Designing a minibinder for a bacterial strand surface with one lysine in it

One lysine stands out on this target. It sits on a strand whose neighbours at the site are mostly greasy: leucines, a methionine, a valine. A binder has to cover the oily surface and still give that positive charge a suitable partner. The target is UPF0250 protein A3F77_00660, from an unclassified member of the Betaproteobacteria.

Target sequence: MSQVQALLAFPCPFPIKVLGRREPGLAQQVTQIVLRHAPDFDPATIATLPSREGTYLSLTCIVRASSREQLDALYQDLCDHPAVVMVL

The starting point is a 78-residue minibinder made of helices, with helices 2 and 3 against the target.

Starting design: NKKSKKKKLKKQIEKMLEELKKEIEESNDEVKELLEILIEMLEEFLESGEDEEHLEYMLRRARYAVRRFKRLLKKKKQ

A model of the two together, with the target as the first chain:
Amino acid sequence: MSQVQALLAFPCPFPIKVLGRREPGLAQQVTQIVLRHAPDFDPATIATLPSREGTYLSLTCIVRASSREQLDALYQDLCDHPAVVMVL
Amino acid sequence: NKKSKKKKLKKQIEKMLEELKKEIEESNDEVKELLEILIEMLEEFLESGEDEEHLEYMLRRARYAVRRFKRLLKKKKQ
């Protein structure tokens, strides 16, 4: 009955945008968090964009999302990182 | 109708962008830098052509992010 109400059709590519304070190792730490939840993620595909003054770094990680629970857990772990300001 | 819901979701993101752009004019340099990249991230999302389901999830995340950001603004004001 409720299975017909699934909003996202998994597996699907899902772009996750991480905004953090630019500091050494941020990209590697974000990569490690993503790999923990999505082991098939390819780190070479991360797109990075510094803010205008270079204080912040935006990372776009396109993951092969397998469930809503996986996405929610991944977002939580990213948000918990002390240098991460927001995750979209 | 999914097409109508997607249009409504896009309008909500556009309204959020409008508010953030107004906020940038009253902000100091540090806050302005944060707002600029947040605005860019949301604009890229609007241009990506994501379907309704992705838009709904992303809007929920964007609302949370903006609310958290506003709390940061309150703490930085003296």

The lysine is target K17. Around it lie target L19, M86 and L88, with a polar loop (S51 to T55) at one end of the site and a patch containing F14, L71, D72 and Y75 at the other. The structures and the changes in binding described here all come from a computational model judging predicted complexes, not from experiments.

1. Can the greasy contact at binder position 34 take a charge? This design carries L34->E and R68->Y. In the starting design, L34 on helix 2 packs against target Y56 and V85, while binder R68 on helix 3 only grazes C79, V84 and V85.
Result: the design is expected to be a much weaker binder, and the starting design remains the current lead. The model no longer settles on a reliable placement, so the new contacts can't be read. A negative charge facing greasy V85 is a likely problem, though R68->Y may contribute.

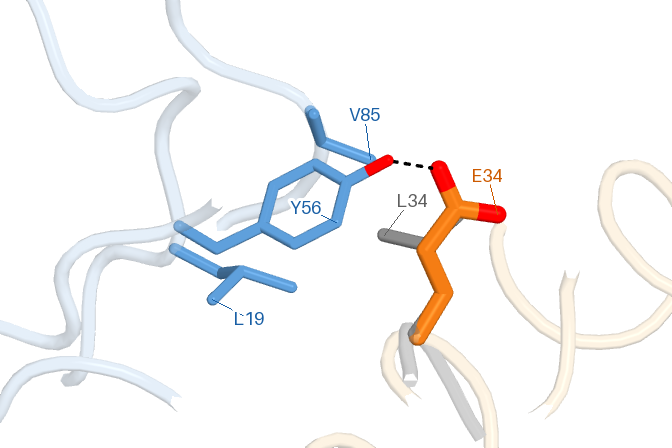
The L34->E mutation, with the old side chain in gray, the new one in orange and target residues L19, Y56 and V85 in blue. Only one of the repeated predictions is pictured each time, with dashes for its possible hydrogen bonds; only those that persist from model to model count as bonds in the text.

2. Does the start of helix 3 need its charge? The mutations are K5->E and E53->A. K5, on helix 1, has no steady contact with the target. Binder E53 lies against target L7 and L8.
Result: predicted binding is improved, and both mutations carry forward into the new current lead. A53 keeps L7 and L8 and adds target A6. Nearby, binder E56 gains an H-bond to the backbone of A6. The likely reason is that a small, uncharged side chain suits this greasy loop better than glutamate, although K5->E was not tested separately.

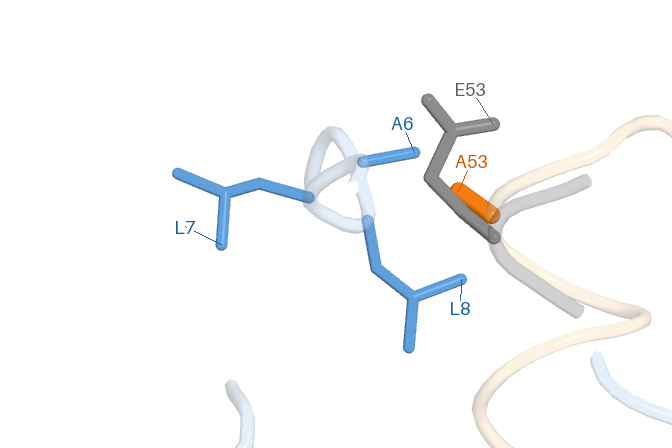
The E53->A mutation beside target residues A6, L7 and L8.

3. Would larger side chains fill these two spots better? This design combines L34->F with A53->V. In the current lead, L34 packs on target Y56, and A53 touches A6, L7 and L8.
Result: the pair is predicted to diminish binding, so neither mutation is kept. F34 reaches L19, V85 and M86 but leaves Y56, while V53 holds only L8. Binder H54 also loses its packing on L8 and C12. The added bulk may disturb a close fit, but the two mutations can't be separated.

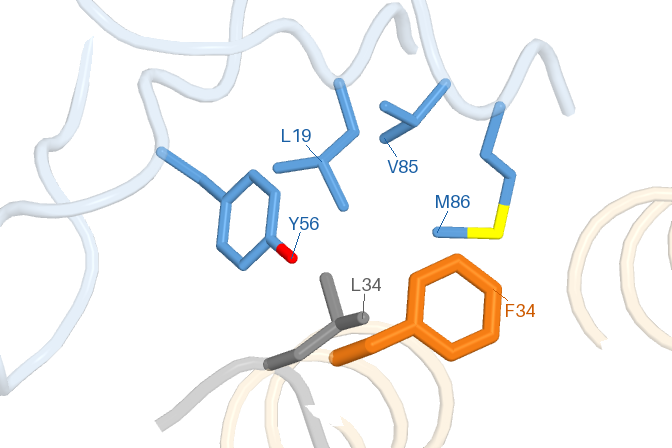
The L34->F mutation with target residues L19, Y56, V85 and M86.

4. How does the site respond to two tryptophans? The mutations are I37->W on helix 2 and Y57->W on helix 3. I37 packs on target L19, S51 and S58. Y57 covers L8, F14, R68 and L71 and H-bonds to D72.
Result: predicted binding is unchanged, and the current lead stays. W37 spreads over K17, V18, L19, S58, M86 and L88 and H-bonds to S58. W57 keeps its packing and adds Y75, but loses the H-bond to D72. Binder E40 and M41 also give up contacts, so gains and losses may simply cancel.

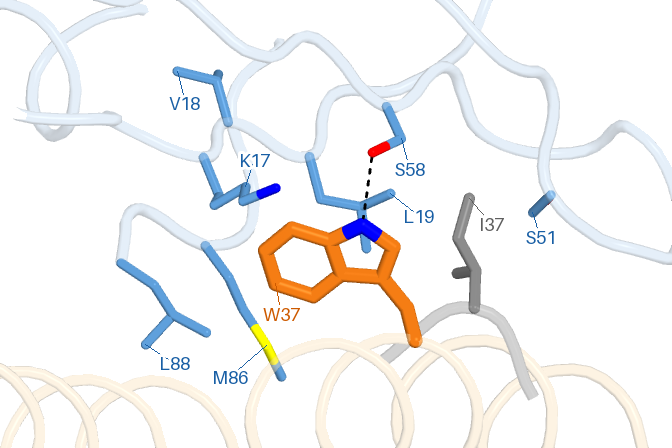
The I37->W mutation among target residues K17, V18, L19, S51, S58, M86 and L88.

5. Should the residue over the lysine be greasy or polar? This design has L38->I and M41->Q, both on helix 2. L38 packs on target M86. M41 lies across K17, L19, S58 and L88.
Result: this is expected to be a stronger binder, and both mutations join the current lead. Q41 H-bonds to K17 and S58 while still packing on them, and I38 touches L19 as well as M86. Some contacts disappear, including the salt bridge from binder R61 to D72. A polar side chain plausibly suits K17 and S58 better than methionine does, but L38->I may share the credit.

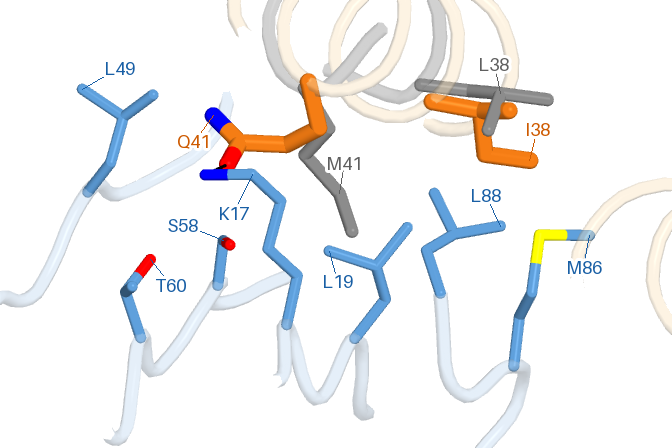
The M41->Q and L38->I mutations with target residues K17, L19, L49, S58, T60, M86 and L88.

6. What do the salt bridge at 44 and the aromatic ring at 57 contribute? The mutations are E44->N and Y57->L. E44 pairs with target K17. Y57 packs on L8, F14, R68, L71 and Y75, and H-bonds to D72.
Result: predicted binding is reduced, and the current lead is retained. N44 has no steady contact with the target, and L57 keeps only F14 and R68. Losing the charge partner for K17 and losing the broad ring are both plausible causes, and nothing here tells them apart.

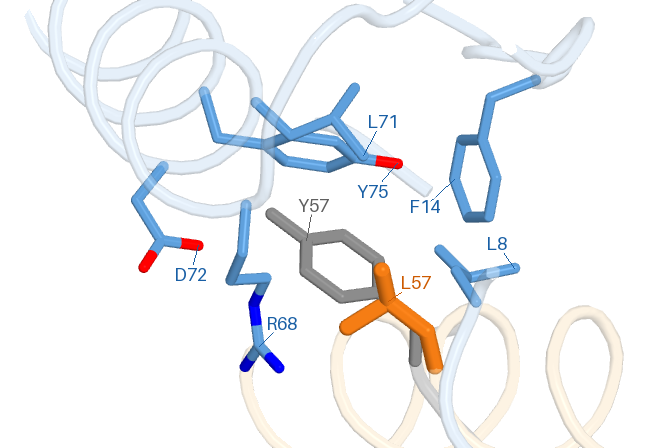
The Y57->L mutation near target residues L8, F14, R68, L71, D72 and Y75.

7. Can position 37 be trimmed by one carbon? I37->V is tried together with R61->Q. In the current lead, I37 packs on target S51 and S58, and binder R61 packs on Y75.
Result: the design is expected to be a weaker binder, so both mutations are dropped. V37 touches L19 and S51 but not S58, while Q61 still packs on Y75. Valine is smaller than isoleucine and may fill the space less well, though the paired mutation leaves this open.

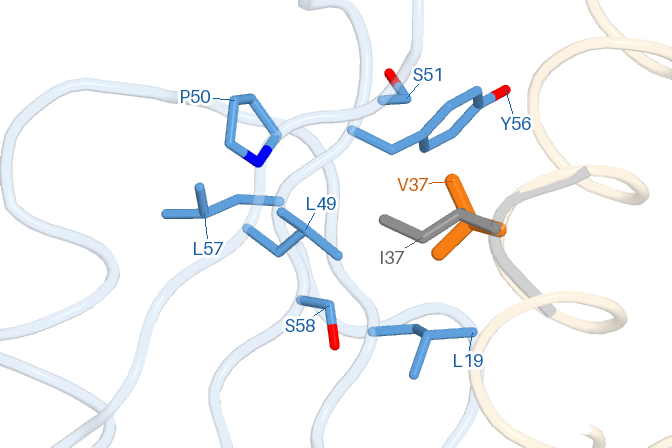
The I37->V mutation with target residues L19, L49, P50, S51, Y56, L57 and S58.

8. Do two conservative swaps matter? The mutations are L42->I on helix 2 and R68->K on helix 3. L42 packs on target L88. Binder R68 only brushes C79 and V85.
Result: the pair is predicted to boost binding, and both mutations enter the current lead. I42 still packs on L88, K68 has no steady contact, and binder E44 now packs on K17. These small differences don't really explain the gain.

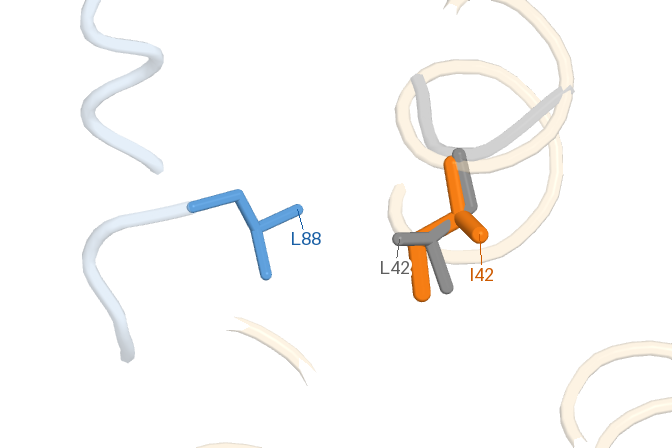
The L42->I mutation beside target residue L88.

9. Does a changed background alter the verdict on I37->V with R61->Q? In the current lead, I37 packs on target L49, S51 and S58. R61 forms a salt bridge with D72 and packs on Y75.
Result: predicted binding again falls, and the current lead stands. V37 holds L19 and S51, while Q61 keeps Y75 but not the salt bridge. Binder I42 and F45 both lose L88. The smaller side chain at 37 remains a reasonable suspect, as does the lost charge pair.

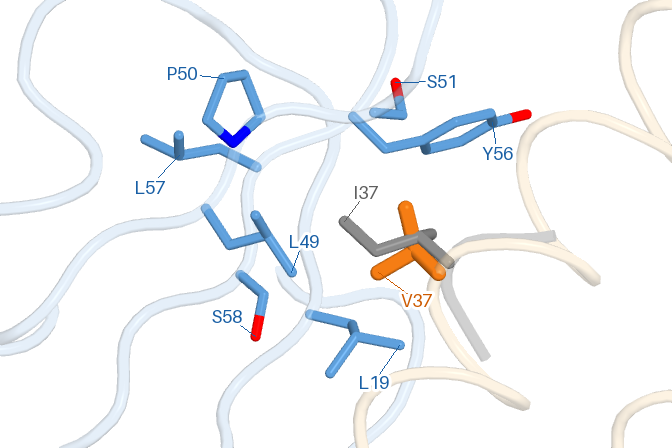
The I37->V mutation in the newer background, with target residues L19, L49, P50, S51, Y56, L57 and S58.

10. Could the phenylalanine at 45 be polar instead? This design carries F45->Q and R61->N. F45 packs on target K17 and L88, and R61 pairs with D72 and packs on Y75.
Result: the mutations are predicted to weaken binding, and neither is adopted. Q45 retains K17 but loses L88, and N61 retains only Y75. Glutamine is a poorer match than phenylalanine for greasy L88, which may account for part of the drop.

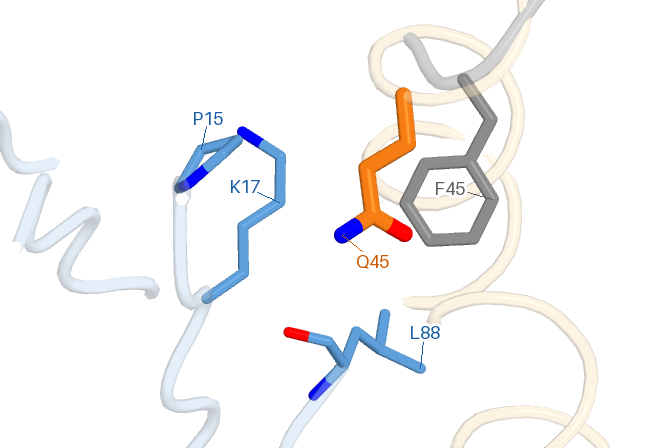
The F45->Q mutation near target residues P15, K17 and L88.

11. How much rests on the glutamate facing the polar loop? The mutations are E33->H on helix 2 and E50->K in the binder's loop. E33 H-bonds to target S51 and T55 and to the backbone of E53, G54 and T55, and packs on Y56. Binder E50 only grazes P15.
Result: a large loss of predicted binding follows, and the current lead is unchanged. H33 does little more than skim R52, and K50 is just within reach of P13. Contacts from L34, I37 and I38 thin out too. The lost H-bonds are the likeliest cause, with some doubt because E50 changed as well.

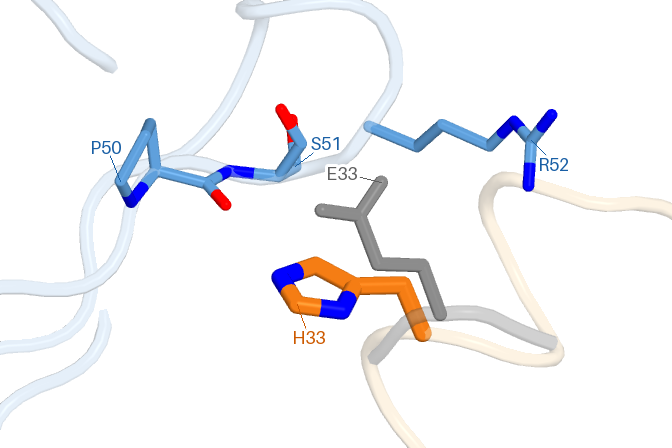
The E33->H mutation, with the old binder laid onto the new pose, near target residues P50, S51 and R52.

12. Is the salt bridge from 61 to D72 essential? R61->Q appears here with L72->M. R61 pairs with target D72 and packs on Y75, while binder L72 has no steady contact with the target.
Result: no change in predicted binding, so the current lead is kept. Q61 holds Y75 without the salt bridge, and M72 remains clear of the target. The charge pair may therefore add little, which makes I37->V the likelier source of the loss in design 9.

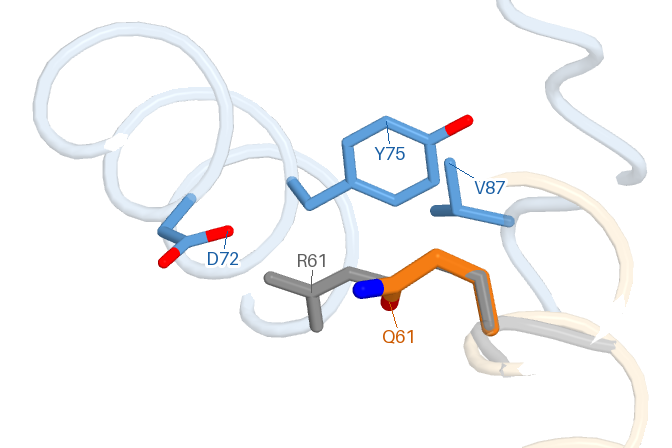
The R61->Q mutation with target residues D72, Y75 and V87.

13. Do branched side chains suit neighbouring positions on helix 2? The mutations are L34->I and I37->V. L34 packs on target Y56 and V85, and I37 packs on L49, S51 and S58.
Result: the design is expected to bind less well, and the current lead holds its place. I34 loses V85, and V37 keeps S51, gains L19 and misses L49 and S58. Q41 also gives up its H-bond to K17. A change in side-chain shape at either position could be enough to loosen the packing.

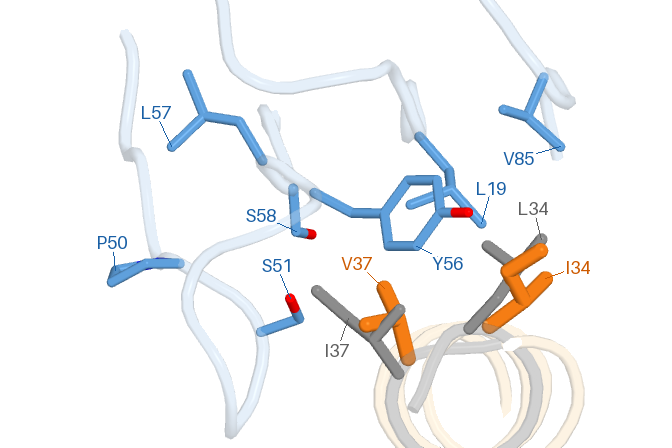
The I37->V and L34->I mutations with target residues L19, P50, S51, Y56, L57, S58 and V85.

14. What about acidic residues at the edge of the interface? This design has E30->D and E50->I. Binder E30 barely reaches target Y56, and E50 barely reaches P15.
Result: predicted binding is reduced, and both mutations are set aside. D30 still just reaches Y56, I50 has no steady contact, and binder M58 loses F14. The contacts offer no convincing explanation.

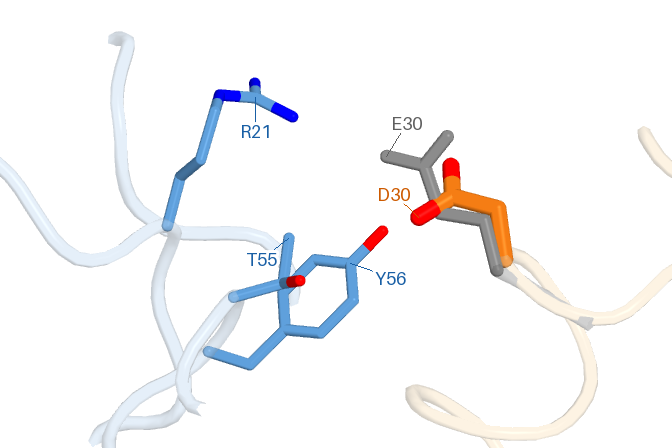
The E30->D mutation near target residues R21, T55 and Y56.

15. Would a full negative charge serve K17 better than an amide? The mutations are Q41->D and Y57->H. Q41 H-bonds to target K17 and S58. Y57 packs on L8, F14, R68, L71 and Y75, and H-bonds to D72.
Result: this is expected to be a weaker binder, and the current lead remains. D41 does form a salt bridge with K17 and keeps an H-bond to S58. H57, however, touches only F14 and Y75. The smaller, more polar ring at 57 may cost more than the new charge pair returns.

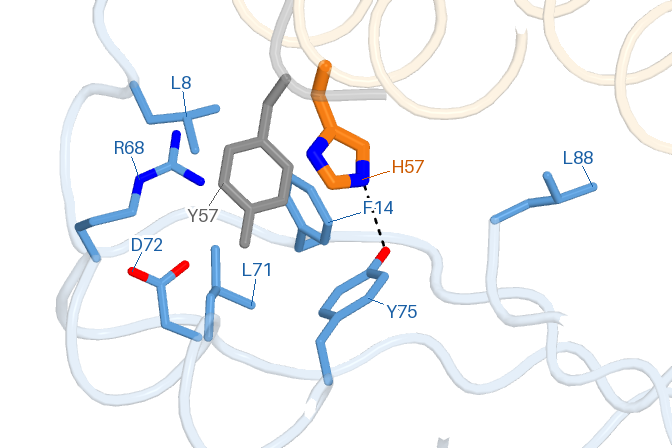
The Y57->H mutation among target residues L8, F14, R68, L71, D72, Y75 and L88.

16. Do mutations away from the target register at all? K6->R on helix 1 is paired with L72->M on helix 3. Neither original residue has a steady contact with the target.
Result: predicted binding stays level, and the current lead is not replaced. R6 and M72 don't contact the target either, which fits the flat outcome.

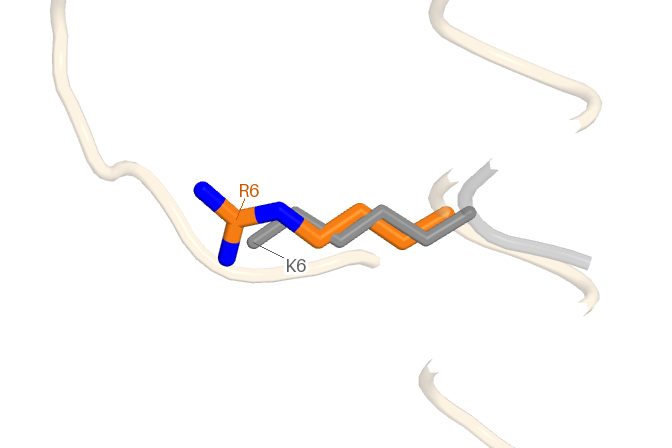
The K6->R mutation, which has no target residue close enough to draw.

The overall best is the design from number 8. It carries K5->E, E53->A, L38->I, M41->Q, L42->I and R68->K, and is predicted to be a far stronger binder than the starting design.

Final design: NKKSEKKKLKKQIEKMLEELKKEIEESNDEVKELLEIIIEQIEEFLESGEDEAHLEYMLRRARYAVRKFKRLLKKKKQ

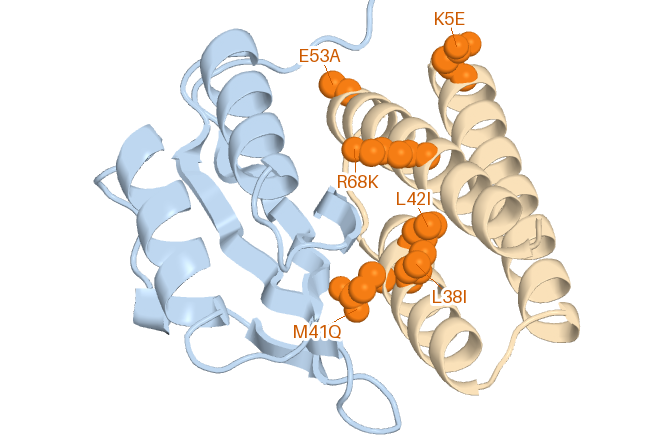
The whole final complex, with the target in pale blue, the binder in pale orange and the side chains that differ from the start as orange spheres.

What does this target want from a binder? The predictions favor a glutamate at 33 to H-bond with the polar loop; histidine there came with a large loss. Near Y56 and V85, leucine at 34 is the safest choice, since glutamate, phenylalanine and isoleucine all appeared in weaker designs. Position 37 wants a sizeable greasy side chain: isoleucine works, tryptophan was tolerated, and valine was in a weaker design each time.

Around K17, the predictions favor glutamine at 41, with E44 nearby as a charge partner and F45 covering L88. Alanine suits 53, beside A6, L7 and L8, better than glutamate, while valine came with a loss. A broad aromatic at 57 fits the patch around F14 and L71: tyrosine and tryptophan held up, while leucine and histidine did not. R61 looks replaceable by glutamine.

Avoid putting charge into the greasy contacts, trimming I37 or stripping the H-bonds at 33. Most mutations were tested in pairs, so these preferences are leads to test one at a time.